Mutating a nanobody against nitrilotriacetate monooxygenase

The target is nitrilotriacetate monooxygenase from Robiginitomaculum sp., possibly a single domain of it, and the starting design is a 123-residue nanobody.

Target sequence: MNTTSFDKAEFRKTLGQFATGVTVITTLDGAGARVGITANSFNSLSMEPPLILWSLRNSAYSLPAFAQAEFFNVHILGLGQHELSKCFARRHTDKFGGIETSKGLGGTPVLPEHAALLECKTAHHYAGGDHVIIVGEVIKYSRKDMAPLVIHAGQYTRIND

Starting design: QVQLVESGGGLVQAGGSLRLSCTASGRTSGIVNTAWFRQAPGKERDRVSAIDSSGDDTWYHDSVKGRFTISRDNAKNTVYLQMNSLKPEDTAVYYCAAIAFPGSSGHRLKEYWGQGTQVTVSS

A model of the two together, with the target as the first chain:
């Protein structure tokens, strides 16, 4: 085990060299209110059964909703959606104001625009230090011909040829 | 399983202070988040504040920011809510809730609730 203390800022910058897509993940809380959060921790997990994972900070406002959620929707964001990403990254409660949603599995909110949509059933939760790993089984999926929104080095960007 | 017991409620005049305690027992090592909620008569239960298991991350409802402080003592398995500058609007039953892994065989988080403690703020 390394006894050298970590510089959290440099560690975060180092992790940021790994470019990711951006997701907004939605569900319903126990009272039936719409809940959503921006996450860039999404990854594929398994083809058979079809599983994905993402992680949520233990302190997240949305943790109680996702802890009890039977279903959730993963929206992979496309170019032009950075404001939507910022909206769902904030800690404010009125994230769905002015957004028309349709209903997914279990009545969960589906955002109208996305590069891809994965409608998931919650499979497992695992402890991961200061996060909870959330595993979902993909029940329905769709995609659009749309360039993805990317995060690299803490900045929104795009794929360039 | 996790059991939660609240204490510290009571009657206090406006501008006063109270400290609520939430003591956890059972499988407390699985707790990832603890929160305080409140419910006034005829109203929905609202989240007031939350703290993660490390104590490093906290959250506060806007109506209580600057007046309420959440903290924890992990040696005592206890989460506190220090309530200062109390207003009549803060009158409610206050509930402690925890999100936790229920046991070594479970892979799903569960929510556990205490029975609540009454806080009454007179004008």

Residues are numbered sequentially along each chain, not by an antibody scheme. Every structure and outcome here is a computed prediction, not a laboratory measurement.

The nanobody sits across a loop, a helix and neighboring strands of the target. Its CDR1 (Val32, Asn33) meets target Asn58 and Leu63, while CDR2 and framework Arg47 lie along the target loop from Asn58 to Tyr61. In CDR3, Ile99 rests on the target helix at Leu63, Pro64 and Ala67, and Phe101, His107 and Leu109 line the target strand around His125.

Step 1. Leu109Pro is predicted to bind less strongly than the starting design, which remains the current lead. Leucine in this CDR3 position packs against target Ala67, His125 and Val132, and its backbone hydrogen-bonds to His125. Proline keeps touching Ala67 and His125 but loses Val132 and the hydrogen bond. Its short ring and lack of an amide hydrogen probably suit this strand edge poorly.

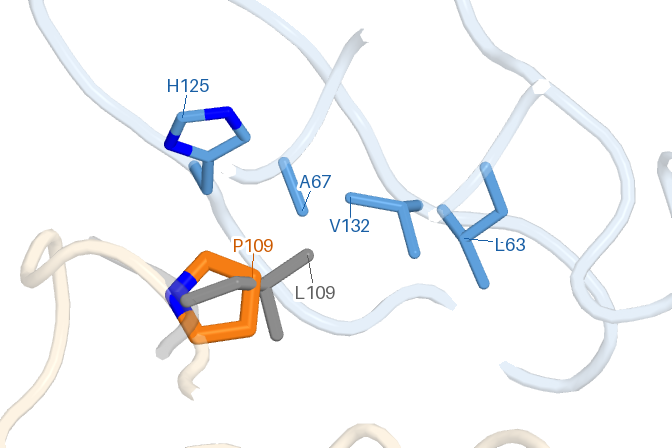
Leu109Pro beside target Ala67, His125 and Val132, with the old side chain gray, the new one orange and target residues blue. Here and below, any dashes link polar atoms that lie close in one sampled model; only those that persist from model to model count as bonds in the text.

Step 2. Phe101Leu + Leu109Trp is likely to be very detrimental to binding. In the current lead, Phe101 covers target His125, Tyr126 and Ala127, with Leu109 packed nearby. The variant cannot be placed on the target with confidence. Losing an aromatic ring or crowding the leucine's site could be responsible, but the two effects cannot be separated.

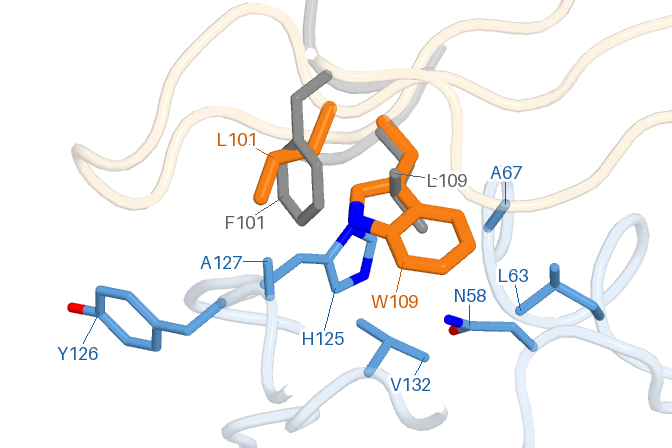
Phe101Leu + Leu109Trp with target Ala67, His125, Tyr126, Ala127 and Val132.

Step 3. For Ser54Val, the predicted change in binding is an increase, and the variant becomes the current lead. The CDR2 serine has no lasting contact with the target, whereas valine packs against target Gly129 and Asp130. Binder Asp52 also gains a hydrogen bond to target Asn58. The branched, nonpolar side chain appears to extend the interface onto a loop that serine leaves uncovered.

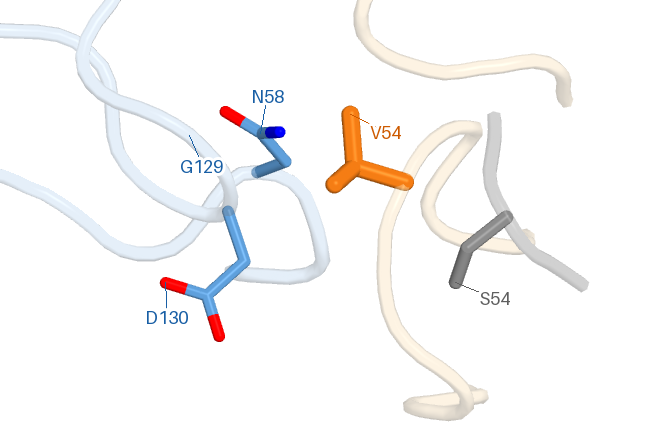
Ser54Val with target Asn58, Gly129 and Asp130.

Step 4. His107Leu is predicted to bind about as strongly as the current lead and is not kept. The CDR3 histidine lies against target His124 and Tyr126 and pairs backbone to backbone with His125. Leucine gives up Tyr126 but retains the rest, suggesting that the imidazole ring contributes little.

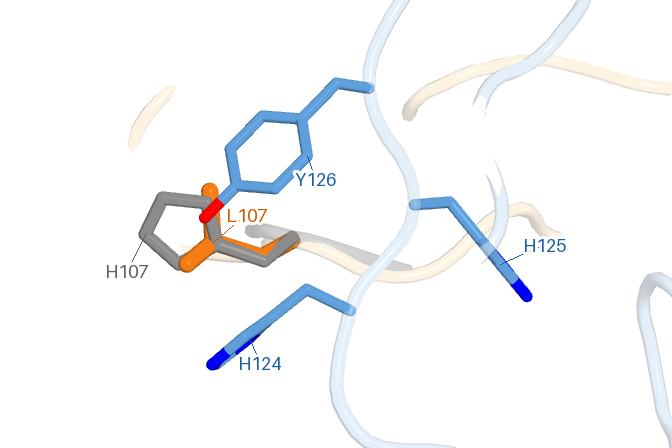
His107Leu with target His124, His125 and Tyr126.

Step 5. Val32Ser is likely detrimental to binding, so valine stays. In the current lead this CDR1 residue packs against target Asn58 and Val132, both of which serine only grazes. A smaller, polar side chain probably leaves this partly hydrophobic spot underfilled.

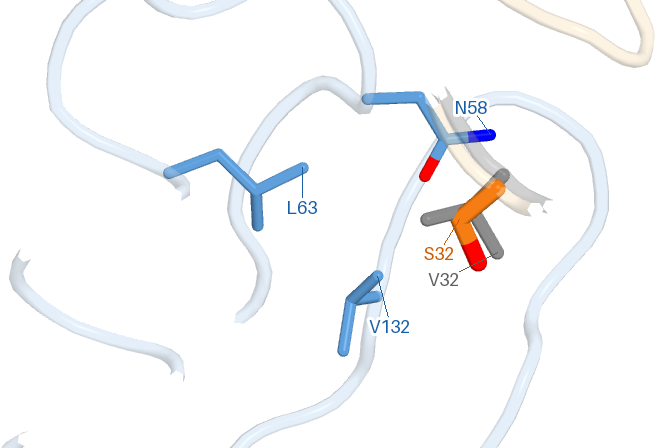
Val32Ser with target Asn58, Leu63 and Val132.

Step 6. For His107Val, essentially no change in binding is predicted, and the current lead stands. Valine loses the histidine's packing and backbone pairing and only brushes target His125. Meanwhile, binder Gly106 gains a backbone hydrogen bond to target His124. The loop seems able to hold the strand through a neighboring residue.

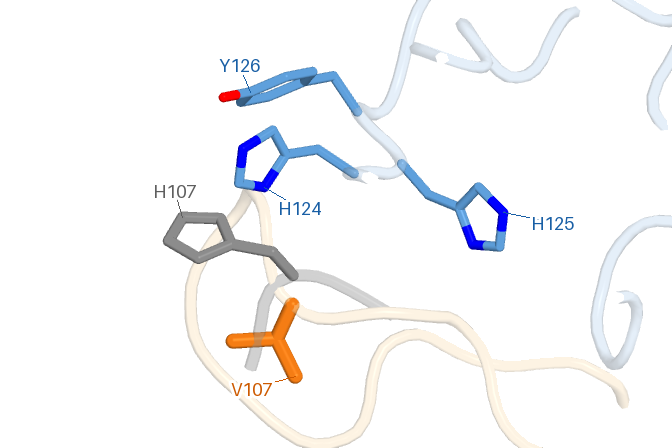
His107Val with target His124, His125 and Tyr126.

Step 7. Asp52Ser is predicted to bind more strongly and becomes the current lead. Both residues pack against target Asn58 and hydrogen-bond to it, but aspartate also puts a negative charge near target Asp130. Serine probably helps by keeping the useful contact without the repulsion. The gain comes even though binder Arg47 loses its hydrogen bond to the backbone of target Tyr61.

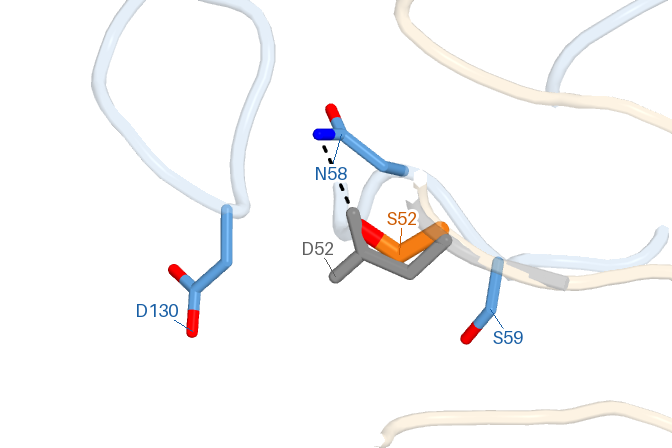
Asp52Ser with target Asn58, Ser59 and Asp130.

Step 8. Asp57Arg is likely neutral for binding and is set aside. The CDR2 aspartate forms a salt bridge with target Arg57 and a hydrogen bond with target Ser59. Arginine still packs against Ser59, but loses both polar interactions and brings like charges together. Other contacts shift, with binder Arg47 and Arg108 gaining hydrogen bonds and Ser52 and Thr58 losing them. The salt bridge appears to be dispensable.

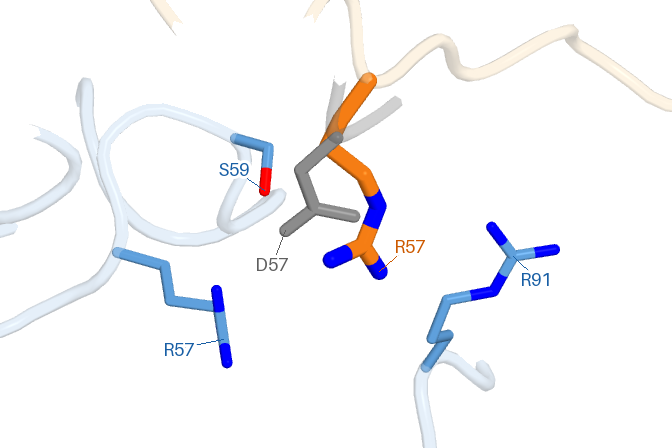
Asp57Arg in the binder, with target Arg57, Ser59 and Arg91.

Step 9. For Ser52Thr + Leu109Ser, the prediction is a large decrease in binding, and the pair is discarded. No reliable bound arrangement emerges to replace the contacts of Ser52 with target Asn58, or of Leu109 with target Ala67, His125 and Val132. Removing the leucine's hydrophobic bulk is a plausible cause, although threonine's extra methyl group may also matter.

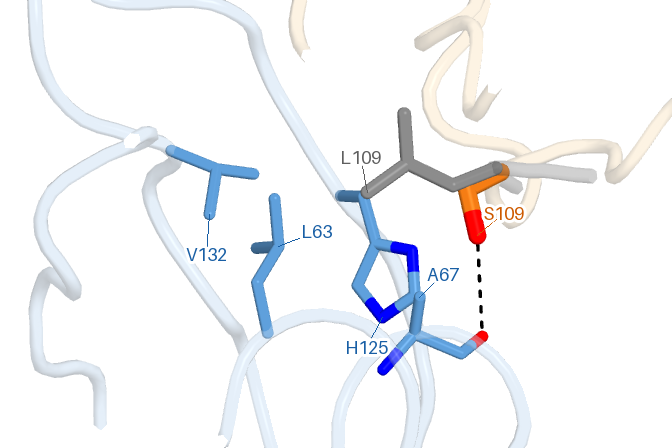
Leu109Ser with target Leu63, Ala67, His125 and Val132.

Step 10. Asp56Glu is predicted to bind about as strongly as the current lead and is not adopted. This CDR2 aspartate makes only glancing contact with target Lys8, and the longer glutamate finds no consistent partner. A nearby opposite charge does not guarantee a salt bridge.

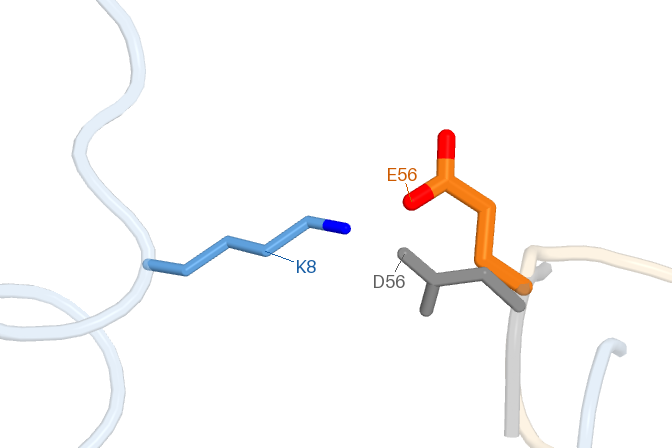
Asp56Glu with target Lys8.

Step 11. Val32His is likely very detrimental to binding, so the current lead is unchanged. Valine packs against target Asn58 and Val132, with a backbone hydrogen bond to Asn58, while the histidine variant has no dependable placement. Its ring may be too bulky and polar. Together with step 5, this suggests a snug site for a compact hydrophobic residue.

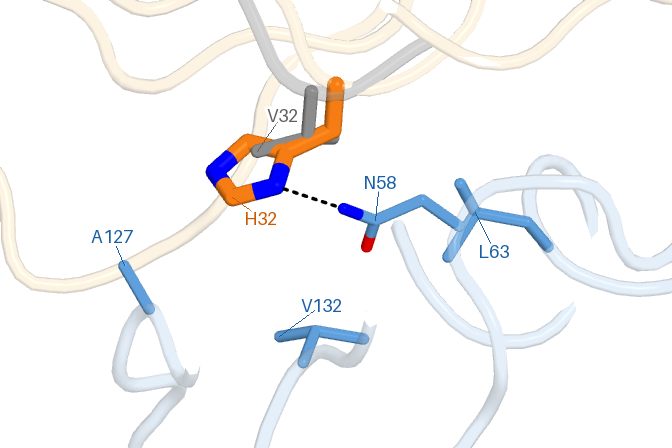
Val32His with target Asn58, Leu63, Ala127 and Val132.

Step 12. For Ser52Arg, binding is predicted to decrease sharply, and serine stays. Arginine exchanges the hydrogen bond to target Asn58 for a salt bridge with Asp130 and broader packing. However, binder Val54 leaves target Gly129, and binder Trp59 and His107 lose hydrogen bonds to the backbones of target Arg91 and His125. The long side chain probably disturbs the surrounding fit by more than the charge pair repays.

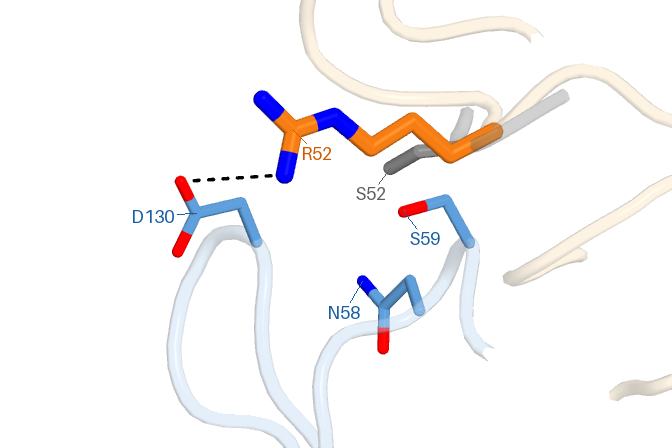
Ser52Arg with target Asn58, Ser59 and Asp130.

Step 13. Asp56Ser + His107Thr is predicted to bind more strongly and becomes the current lead. Ser56, like the aspartate, only skims target Lys8. Thr107 gives up the histidine's packing and backbone pairing, but binder Gly106 now pairs with the backbone of target His125, and binder Ser105 hydrogen-bonds to that of target Ala127. Binder Asn33 loses contact with target Leu63. A better seating of CDR3 along the strand may explain the gain, though neither mutation can be credited alone.

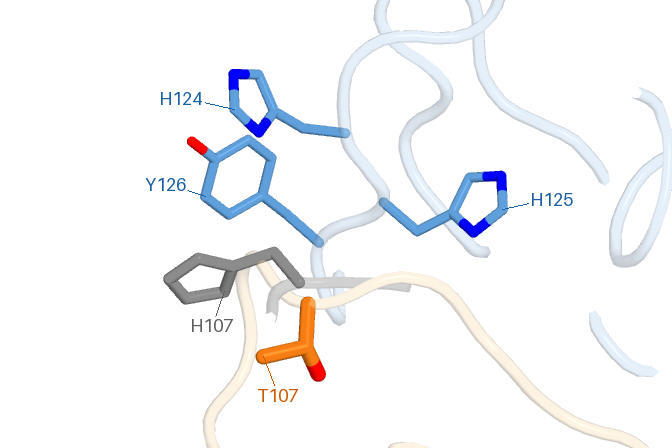
His107Thr with target His124, His125 and Tyr126.

Step 14. Glu111Val is likely detrimental to binding and is dropped. The CDR3 glutamate lightly touches target Pro64, and valine lightly touches Pro64 and Ala67. Elsewhere, binder Ile99 loses its packing on target Ala67, while binder Asp57 gains a salt bridge with target Arg91. These mixed changes do not clearly explain the loss.

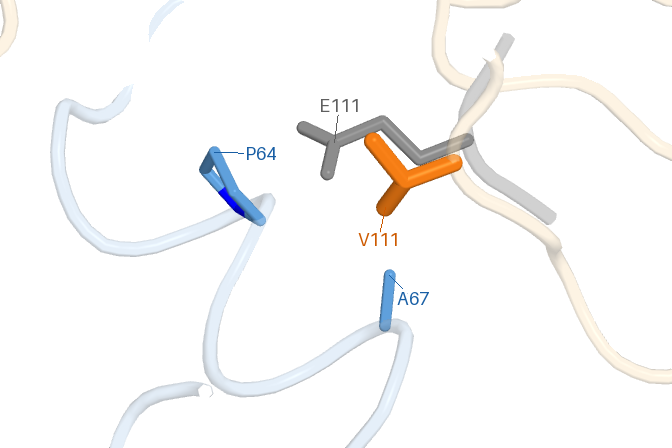
Glu111Val with target Pro64 and Ala67.

Step 15. For Leu109Glu, a large decrease in binding is predicted, so leucine stays. Glutamate lies against target Ala67 and Gln68, abandoning Val132 and His125 along with the backbone hydrogen bond. Binder Val32 and Ile99 lose packing too. A carboxylate is costly to bury, which probably keeps it out of the leucine's hydrophobic site.

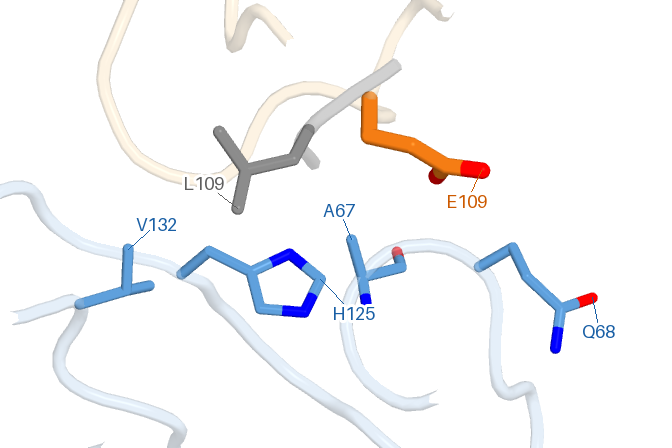
Leu109Glu with target Ala67, Gln68, His125 and Val132.

Step 16. Ser52Asp is predicted to bind less strongly than the current lead, and serine is retained. Aspartate keeps the hydrogen bond to target Asn58 but again sits near the like charge of Asp130, and binder Ser105 loses its bond to target Ala127. Reversing step 7 in a changed background gives the opposite outcome, which supports the repulsion explanation.

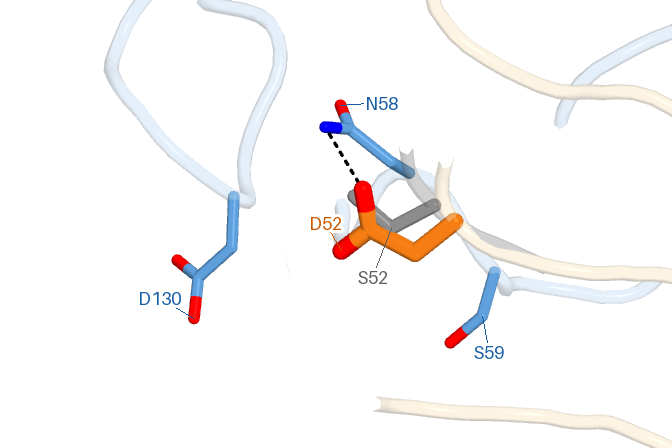
Ser52Asp with target Asn58, Ser59 and Asp130.

Step 17. Asp57Asn is likely neutral for binding and is not carried forward. Asparagine loses the salt bridge with target Arg57 and the contacts with target Ser59, and hydrogen-bonds to Asp130 instead. As in step 8, this position seems to have no need for a negative charge.

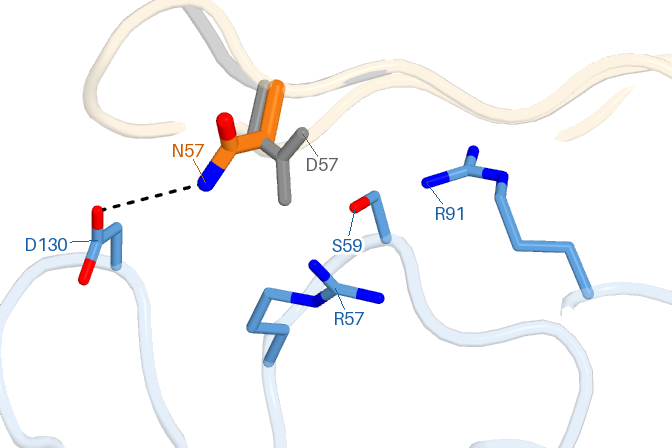
Asp57Asn in the binder, with target Arg57, Ser59, Arg91 and Asp130.

The best design is the lead from step 13, carrying Asp52Ser + Ser54Val + Asp56Ser + His107Thr. It is predicted to bind far more strongly than the starting design, with a confidently modelled interface.

Final design: QVQLVESGGGLVQAGGSLRLSCTASGRTSGIVNTAWFRQAPGKERDRVSAISSVGSDTWYHDSVKGRFTISRDNAKNTVYLQMNSLKPEDTAVYYCAAIAFPGSSGTRLKEYWGQGTQVTVSS

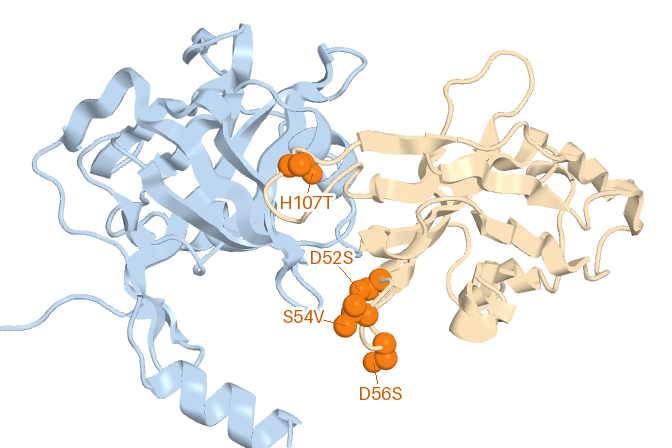
The whole final complex, with the target pale blue, the binder pale orange and side chains that differ from the start as orange spheres.

For this target, the predictions favor hydrophobic side chains that fit closely: leucine at binder position 109 against target Ala67, His125 and Val132, valine at 32 against target Asn58 and Val132, and valine at 54 against target Gly129. Binder position 52 does best with a small, uncharged serine that hydrogen-bonds to target Asn58. In the best design, CDR3 also holds the target strand through hydrogen bonds from Ser105, Gly106 and Leu109. Binder Ile99 and Phe101 pack on the helix and strand, though neither is tested alone. Positions 56, 57 and 107 tolerate more variety, with Ser56 and Thr107 favored as a pair.

The predictions argue against proline or glutamate at binder position 109, serine or histidine at 32, aspartate or arginine at 52, and valine at 111. Overall, they reward a good fit around target Asn58, His125 and Val132 more consistently than they reward a salt bridge.